The target is a bacterial protein containing a VRR-NUC domain. Its site is a largely hydrophobic stretch of beta sheet, bordered by helices and loops that carry charged side chains.

Target sequence: MNDMAHLDSLTSGDLHEEPIFLVRGPTAIPKSPEIVRQQQFRNLMRAAAPSVMVFANANAGKRNPLLARKEGIRGGVFDMTVAWSERCIAFVEMKGFDKRGHAGELQQNQIDWGNSMHRLGFPVACFFDPVEAIDWLREVGCPIRNMR

Starting minibinder, 64 residues: MSDDDEPLVFDGEDPETGEEVTVEATIRRGRVTFRLANPASADFRRRFRPVLRALARLLRRLAR

Backbone model:
């Protein structure tokens, strides 16, 4: 309980943490918006993973007072929740490019939320490439079939 | 905390049928209430009950 207790106490709301979860940067795939990459991810999962639910958080980016409390989730909830059994939930943030070609960045509230989930023991990662996200999900035990 | 807060909404899709599934979670005084906001089939509910329970447990843990 106490060997890293100092580090845990430093996670007050005024600290700006770095991600402690996997973050993959922009890929060489064509620049496309985040919503297109999210749809590609969902289409691949639908085709290859019929036993896996992919949820989009419809409140992503919106403030929800219950989840914004300091004891709970802040407004940085990841866009994608992937679940396949009672004990198996993973969180995936998909990033893309804006129409000027700039790569999307994790906002601090998304970093804070992802770090909180990671500390709870959930697999957490951020990707630009839907295929990399699927490969990672396989590595963490998600039952995704091999596509031909 | 006001009782008129919007529920947290998770939109998904049954990967076998393409049927849209919406899960609404309401958190009140540390309690989480779930409902399916659309008529999911009994078959879907049975196949994905463990997943829905996992989501419930997660949200209860986060609401504390």
């Amino acid at each position: 309980m106490n060997d890293m207790a100092h580090l845990d106490s430093l996670t007050s709301g005024d600290l700006h943490e770095e991600p402690i979860f996997l973050v993959r940067g922009p890929t060489a795939i064509p620049k496309s918006p985040e919503i297109v990459r999210q749809q590609q991810f969902r289409n691949l999962m639908r085709a290859a993973a019929p036993s896996v639910m992919v949820f989009a958080n419809a409140n992503a980016g919106k403030r929800n007072p219950l989840l914004a409390r300091k004891e709970g989730i802040r407004g940085g909830v990841f866009d994608m929740t992937v679940a396949w059994s009672e004990r198996c939930i993973a969180f995936v943030e998909m990033k893309g490019f804006d129409k000027r070609g700039h790569a999307g960045e994790l906002q601090q509230n998304q970093i804070d939320w992802g770090n909180s989930m990671h500390r709870l023991g959930f697999p957490v990662a951020c990707f630009f490439d839907p295929v990399e996200a699927i490969d990672w999900l396989r590595e963490v035990g998600c039952p995704i079939r091999n596509m031909r | 905390m006001s009782d008129d807060d919007e529920p947290l909404v998770f939109d998904g899709e049954d990967p076998e049928t393409g049927e849209e599934v919406t899960v609404e979670a309401t958190i009140r005084r540390g309690r989480v209430t779930f409902r399916l906001a659309n008529p999911a089939s009994a078959d879907f509910r049975r196949r994905f009950r463990p997943v829905l329970r996992a989501l419930a447990r997660l949200l209860r843990r986060l609401a504390r």

The binder's first strand makes backbone hydrogen bonds with target A56 and A58, while its helix lies across target M53, F55, I89 and F91. All structures and binding effects here come from computation, not measurement, and may be mistaken. Each mutant is made from the running best, initially the starting design, and compared with it.

## Mutant 1

Binder F10 rests on target F55, which binder V23 grazes, and binder E13 forms a salt bridge with target R46. What does F10->I/E13->M/V23->Y do?

It is predicted to weaken binding greatly and is dropped. No reliable pose emerges, but methionine cannot keep the salt bridge, and isoleucine may cover target F55 less well than a ring. Their shares of the loss cannot be separated.

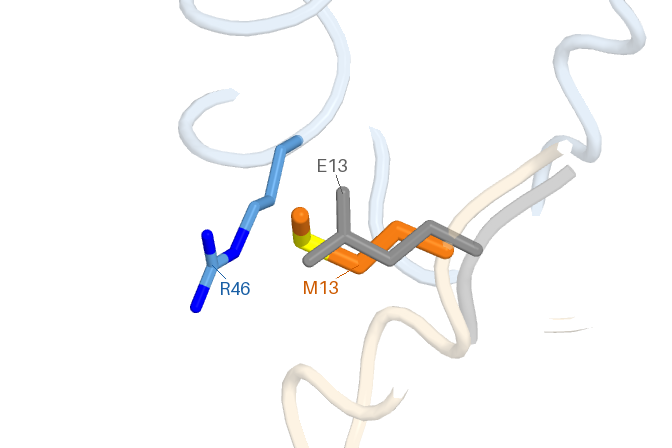
Binder E13->M, overlaid on the earlier pose near target R46, with the old side chain gray, the new one orange and target residues blue. Throughout, dashed lines are the polar contacts of just the one model drawn; the text goes by what most predictions agree on, which may be fewer bonds.

## Mutant 2

On the binder's helix, P50 touches target E86, A54 touches target E86 and I89, and R61 touches target L120. How does P50->D/A54->K/R61->M fare?

The trio is predicted to weaken binding, so the starting design stays. The mutant's placement is uncertain. Aspartate could repel target E86, and lysine may be too long for the space alanine occupies.

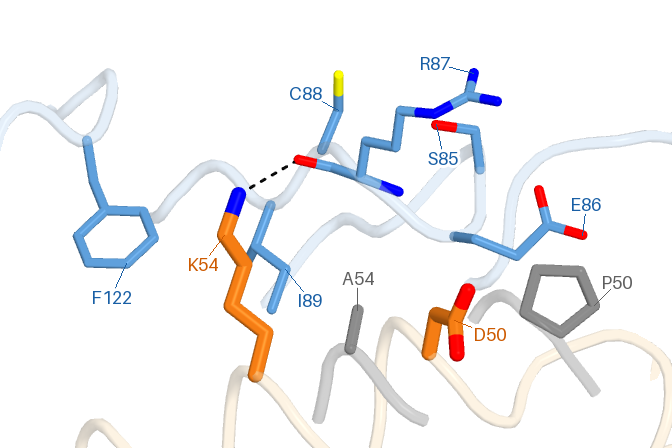
Binder A54->K and P50->D beside target S85, E86, R87, C88, I89 and F122.

## Mutant 3

Binder D5, in a loop, lies against target P65, and binder L62, in the helix, against target M117. What follows from D5->N/L62->H?

This pair is predicted to weaken binding and is not kept. With no dependable pose, one can only suggest that polar histidine suits the target's methionine less well than leucine does.

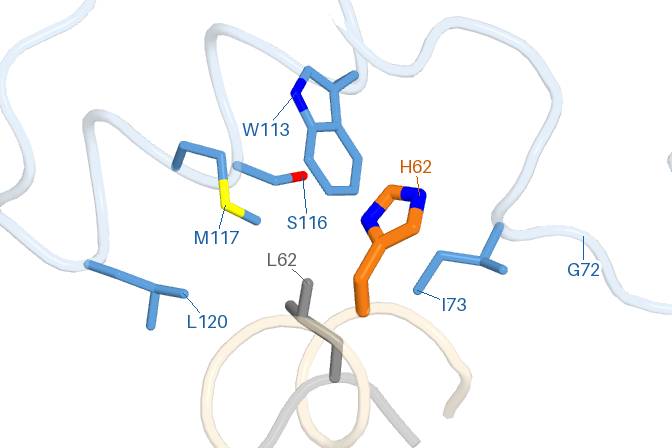
Binder L62->H with target G72, W113, M117 and L120.

## Mutant 4

Binder V9 packs against target A58 and makes backbone hydrogen bonds to target A58 and N59, while binder L55 just brushes target I89. What is the effect of V9->I/L55->I?

Together they are predicted to strengthen binding, and both enter the running best. Binder I9 now meets target R63 and binder I55 reaches target F55, though binder R57 loses its hydrogen bond to the backbone of target E86. Closer hydrophobic packing on the sheet may explain the gain, but neither substitution is tested alone.

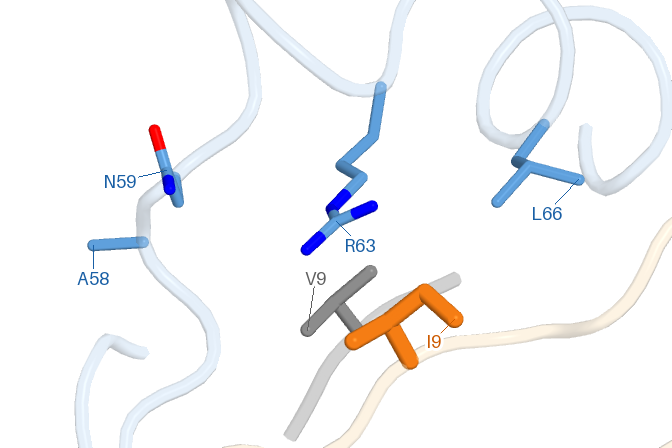
Binder V9->I near target A58, N59, R63 and L66.

## Mutant 5

The binder's helical L58 sits on target F91 and F122. What happens with L58->F?

This single substitution is predicted to strengthen binding and is carried forward. Binder F58 keeps both partners and adds target I89 and M117, although binder R61 stops packing against target L120. The larger ring probably fills this aromatic, hydrophobic patch more completely.

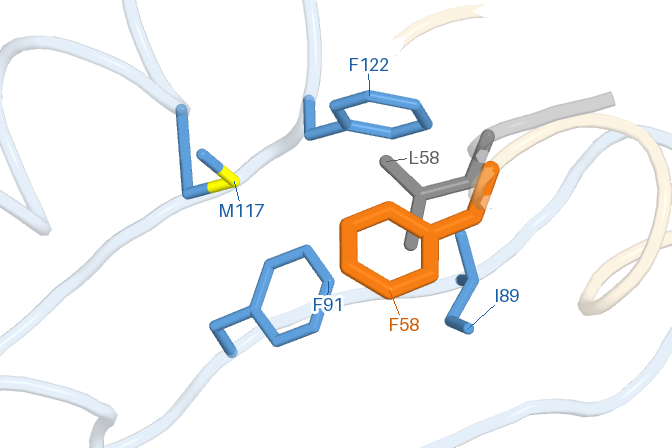
Binder L58->F among target I89, F91, M117 and F122.

## Mutant 6

Binder E6 skims target R63 and P65, and binder L62 now leans on target L66. How does E6->V/L62->F compare?

It is predicted to weaken binding sharply and is discarded. Binder V6 finds no lasting partner, while binder F62 meets target G72 and M117. These contacts do not explain the loss, though the ring may crowd the helix end, and removing an acid near target R63 may also cost something.

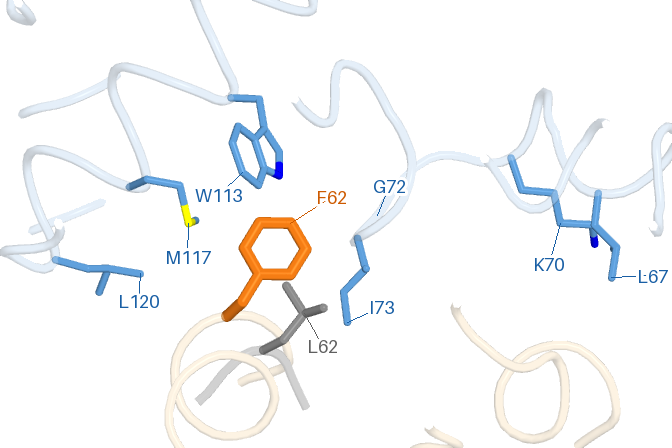
Binder L62->F with target G72, W113, M117 and L120.

## Mutant 7

Binder D3 and R53 form salt bridges with target R63 and E86, respectively, and binder L62 contacts target L66. What comes of D3->A/R53->S/L62->F?

Binding is predicted to weaken greatly, and the running best stands. The complex cannot be modelled with confidence. Neither alanine nor serine can form a salt bridge, so lost charge pairing is as plausible a cause as bulk at binder position 62.

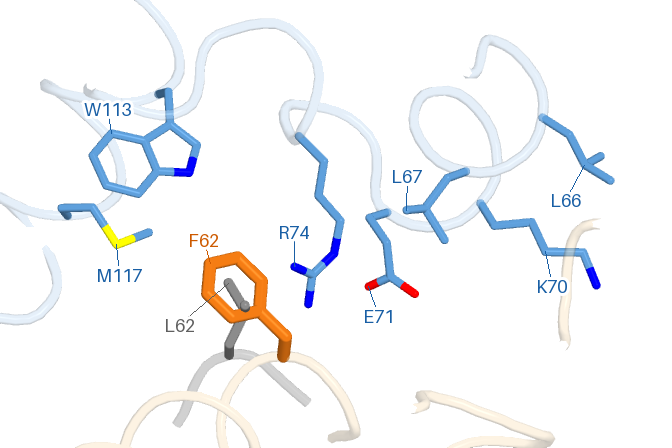
Binder L62->F near target L66, K70, E71, W113 and M117.

## Mutant 8

Binder E6 lightly touches target R63 and P65, and binder F48 covers target M53. Binder R61 hydrogen-bonds to the backbone of target L120 and lies along target F122. What does E6->L/F48->V/R61->M do?

The set is predicted to weaken binding severely and is dropped. No pose is trustworthy, but methionine lacks arginine's side-chain hydrogen-bond donors, and valine may be too short to reach target M53.

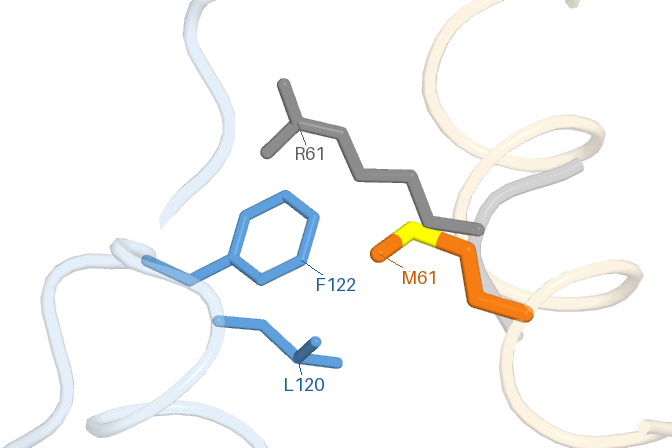
Binder R61->M beside target L120 and F122.

## Mutant 9

Binder L8 contacts target L66, binder E13 pairs with target R46, and binder F48 rests on target M53. How does L8->M/E13->V/F48->L fare?

It is predicted to weaken binding by a wide margin and is set aside. Binder M8 shifts to target V77 and binder L48 to target F55, while binder V13 only grazes target R46 and its surroundings. Binder P50 and V51 lose touch with target S85 and W84, respectively. The missing salt bridge is a likely cause, since the other substitutions preserve hydrophobic packing.

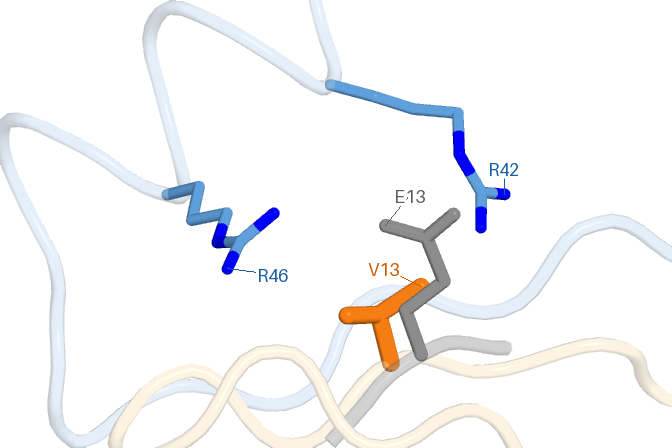
Binder E13->V near target R42 and R46.

## Mutant 10

Binder P39 sits in a loop without a consistent target contact, and binder L62 lies against target L66. What results from P39->V/L62->A?

The pair is predicted to strengthen binding and joins the running best. Binder V39 still has no steady partner and binder A62 only brushes target M117 and L120, but binder F58 gains target W113. A small residue one turn away may let that ring settle deeper, though the loop substitution could contribute indirectly.

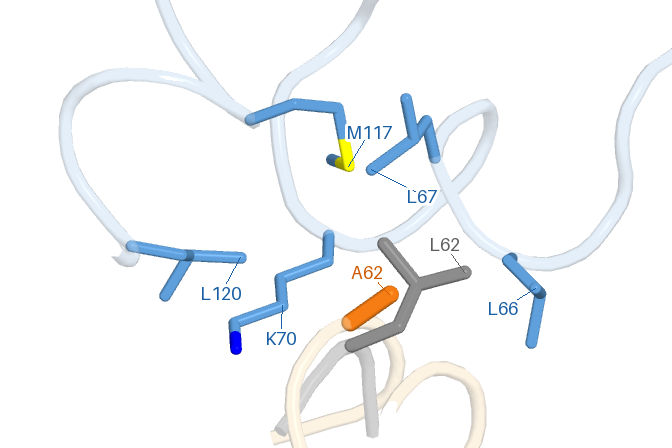
Binder L62->A with target L66, L67, K70, M117 and L120.

## Mutant 11

Binder D11 pairs backbone to backbone with target A56, and binder V51 nestles among target M53, F55, A83 and W84. What is the effect of D11->L/V51->A?

These substitutions are predicted to weaken binding greatly, and the mutant is dropped. Binder L11 keeps the backbone bond and adds packing against target A58, whereas binder A51 loses target F55 and W84. A gap left by the smaller alanine is the likelier explanation.

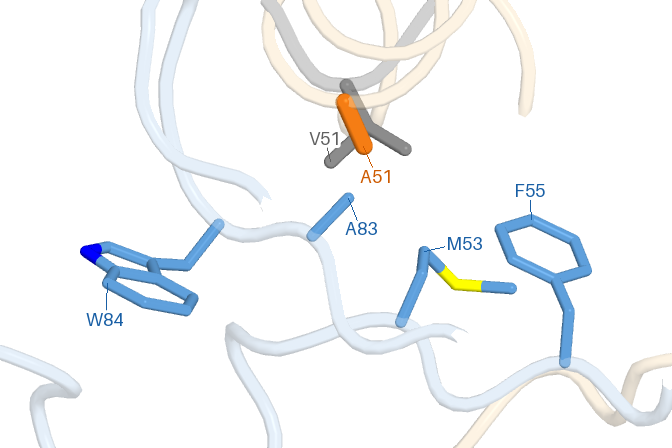
Binder V51->A among target M53, F55, A83 and W84.

## Mutant 12

Binder L8 touches target L66, binder F48 touches target M53, and binder V51 fills the patch around target F55 and A83. What happens with L8->S/F48->K/V51->N?

Binding is predicted to weaken steeply, leaving the running best unchanged. There is no reliable pose to inspect. All the new side chains are polar, and stripping them of water against a hydrophobic surface is probably costly.

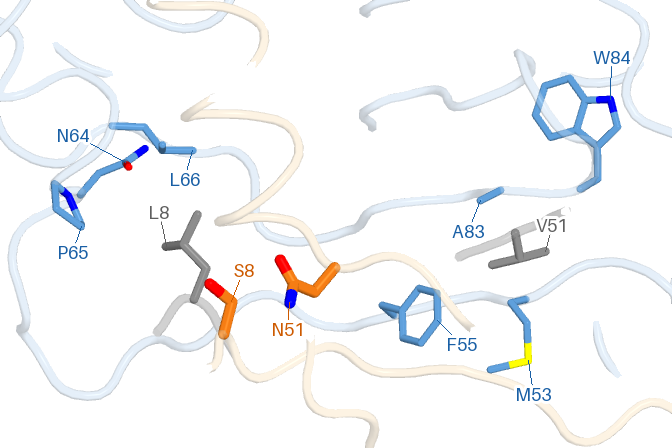
Binder V51->N and L8->S, overlaid on the earlier pose, with target M53, F55, L66, A83 and W84.

## Mutant 13

In the running best, binder I9 packs against target A58 and bonds to its backbone, while binder F48 contacts target M53. How does I9->N/F48->Y compare?

It is predicted to leave binding about the same and is not adopted. Binder N9 keeps the backbone bond and adds one to target N59, and binder Y48 still covers target M53. Binder position 9 seems to work mainly through its backbone, and tyrosine preserves the ring at 48.

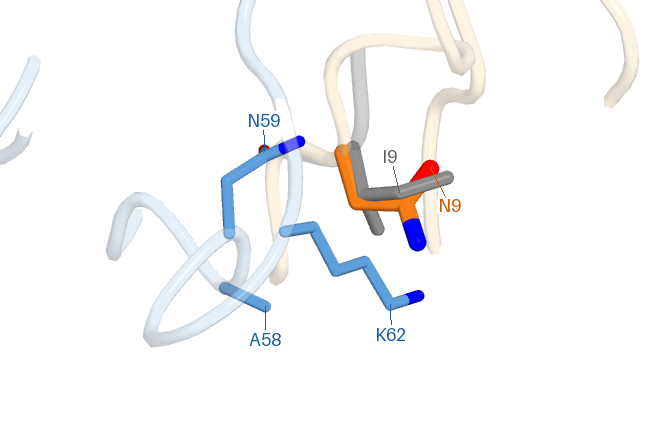
Binder I9->N near target A58, N59 and K62.

## Mutant 14

Binder F44 lies on target M53, and binder A54 sits against target E86, their backbones hydrogen-bonded. What does F44->W/A54->K do?

The pair is predicted to weaken binding greatly and is discarded. Its placement is uncertain, but where backbones approach so closely there may be no room for lysine, even beside an acid. Tryptophan's bulk could also interfere.

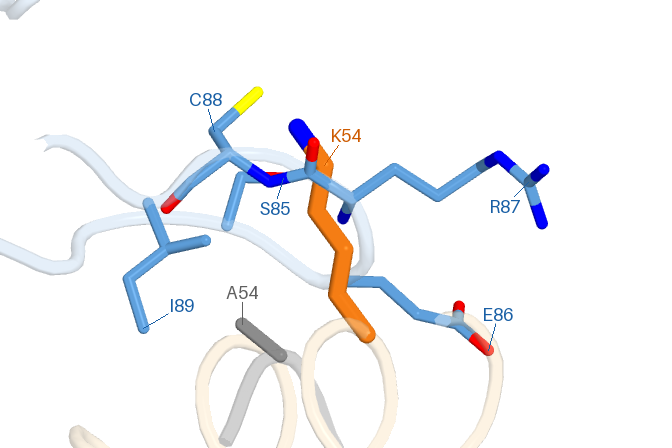
Binder A54->K, overlaid on the earlier pose, beside target S85, E86, R87, C88 and I89.

## Mutant 15

Binder L8 meets target L66, binder D11 bonds to the backbone of target A56, and binder F48 meets target M53. What comes of L8->M/D11->L/F48->L?

This combination is predicted to strengthen binding and becomes the running best. Binder M8 reaches target V77, binder L11 keeps its bond while packing against target A58, and binder L48 stays on target M53. Binder P7 gains a backbone hydrogen bond to target N59, although binder P15 leaves target P50 and M53, and binder V51 leaves target W84.

Added hydrophobic contact along the strand may account for the gain. All three substitutions appeared in mutant 9 or 11, which points further to E13->V and V51->A as the liabilities there.

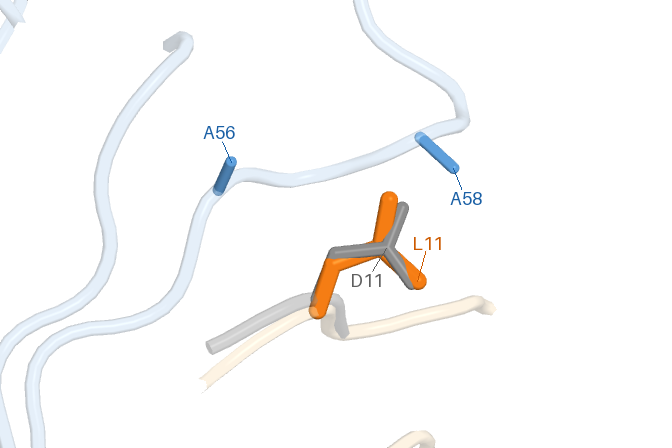
Binder D11->L beside target A56 and A58.

## Mutant 16

Binder L11 bonds to the backbone of target A56 and rests on target A58. What follows from L11->F?

Predicted binding is essentially unchanged, so leucine stays. Binder F11 retains the backbone bond but not the packing on target A58, and binder P7 loses its bond to target N59. The strand pairing apparently tolerates a ring without profiting from it.

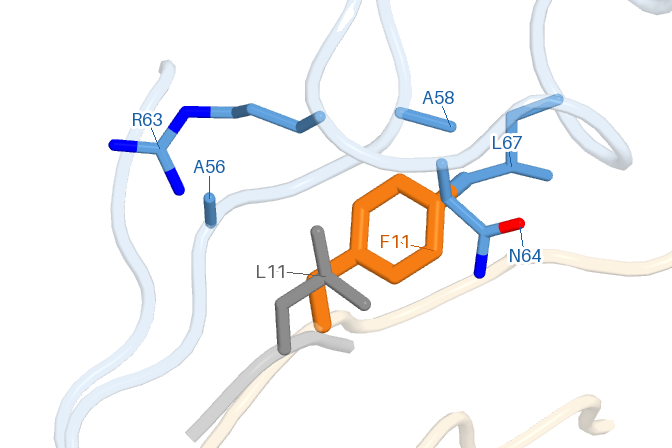
Binder L11->F with target A56, A58, R63, N64 and L67.

## Mutant 17

Binder A54 touches target E86 and bonds to its backbone, while binder A63 only just reaches target E71. How does A54->L/A63->L fare?

It is predicted to weaken binding greatly and is not kept. No dependable pose results. Crowding at binder position 54 would fit both this mutant and those with lysine there, though none changes that position alone.

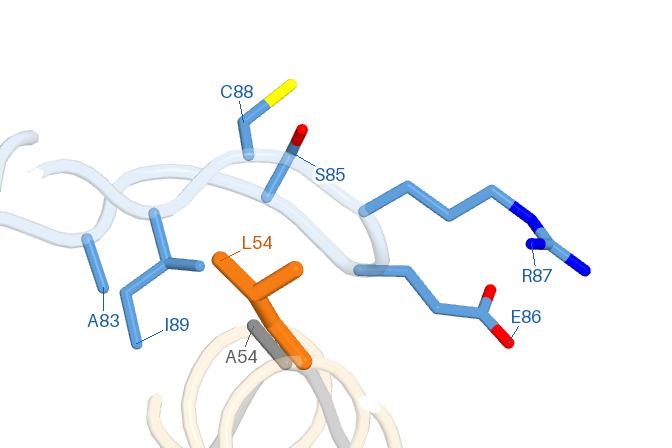
Binder A54->L, overlaid on the earlier pose, near target A83, S85, E86, R87, C88 and I89.

## The final design

The overall best is mutant 15, which carries L8->M/V9->I/D11->L/P39->V/F48->L/L55->I/L58->F/L62->A. Together these are predicted to strengthen binding greatly over the start.

Final sequence: MSDDDEPMIFLGEDPETGEEVTVEATIRRGRVTFRLANVASADFRRRLRPVLRAIARFLRRAAR

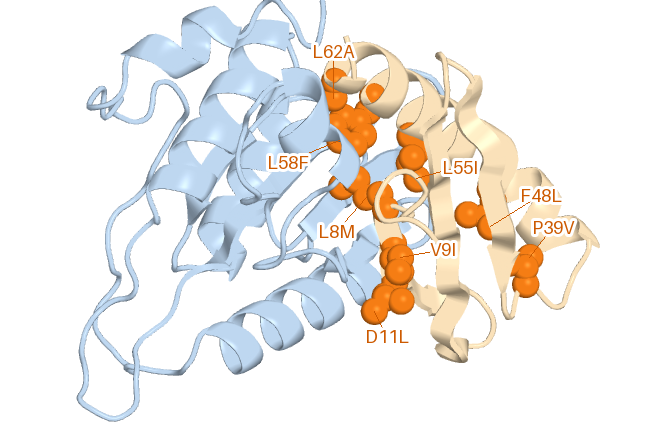
The whole final complex, with the target pale blue, the binder pale orange and side chains that differ from the start as orange spheres.

The predictions favor a binder that pairs a strand with the target's backbone and lays a hydrophobic helix face across its sheet. On the strand, binder positions 9 and 11 bond to target A58 and A56 and accept some variety of side chain. Around them, the favored design has hydrophobic M8 and F10 on target V77 and F55, and acidic E13 opposite target R46.

On the binder's helix, the clearest preference is phenylalanine at 58, against target I89, F91, W113, M117 and F122. The others are inferred from combined substitutions: valine at 51 over target M53, F55 and A83, phenylalanine at 44 and leucine or an aromatic ring at 48 on target M53, alanine at 54 and 62, and arginine at 61 to reach the backbone of target L120.

The predictions disfavor bulk at binder positions 54 and 62, a smaller or polar residue at 51, charge on the hydrophobic patch around target M53, and loss of the salt bridge to target R46.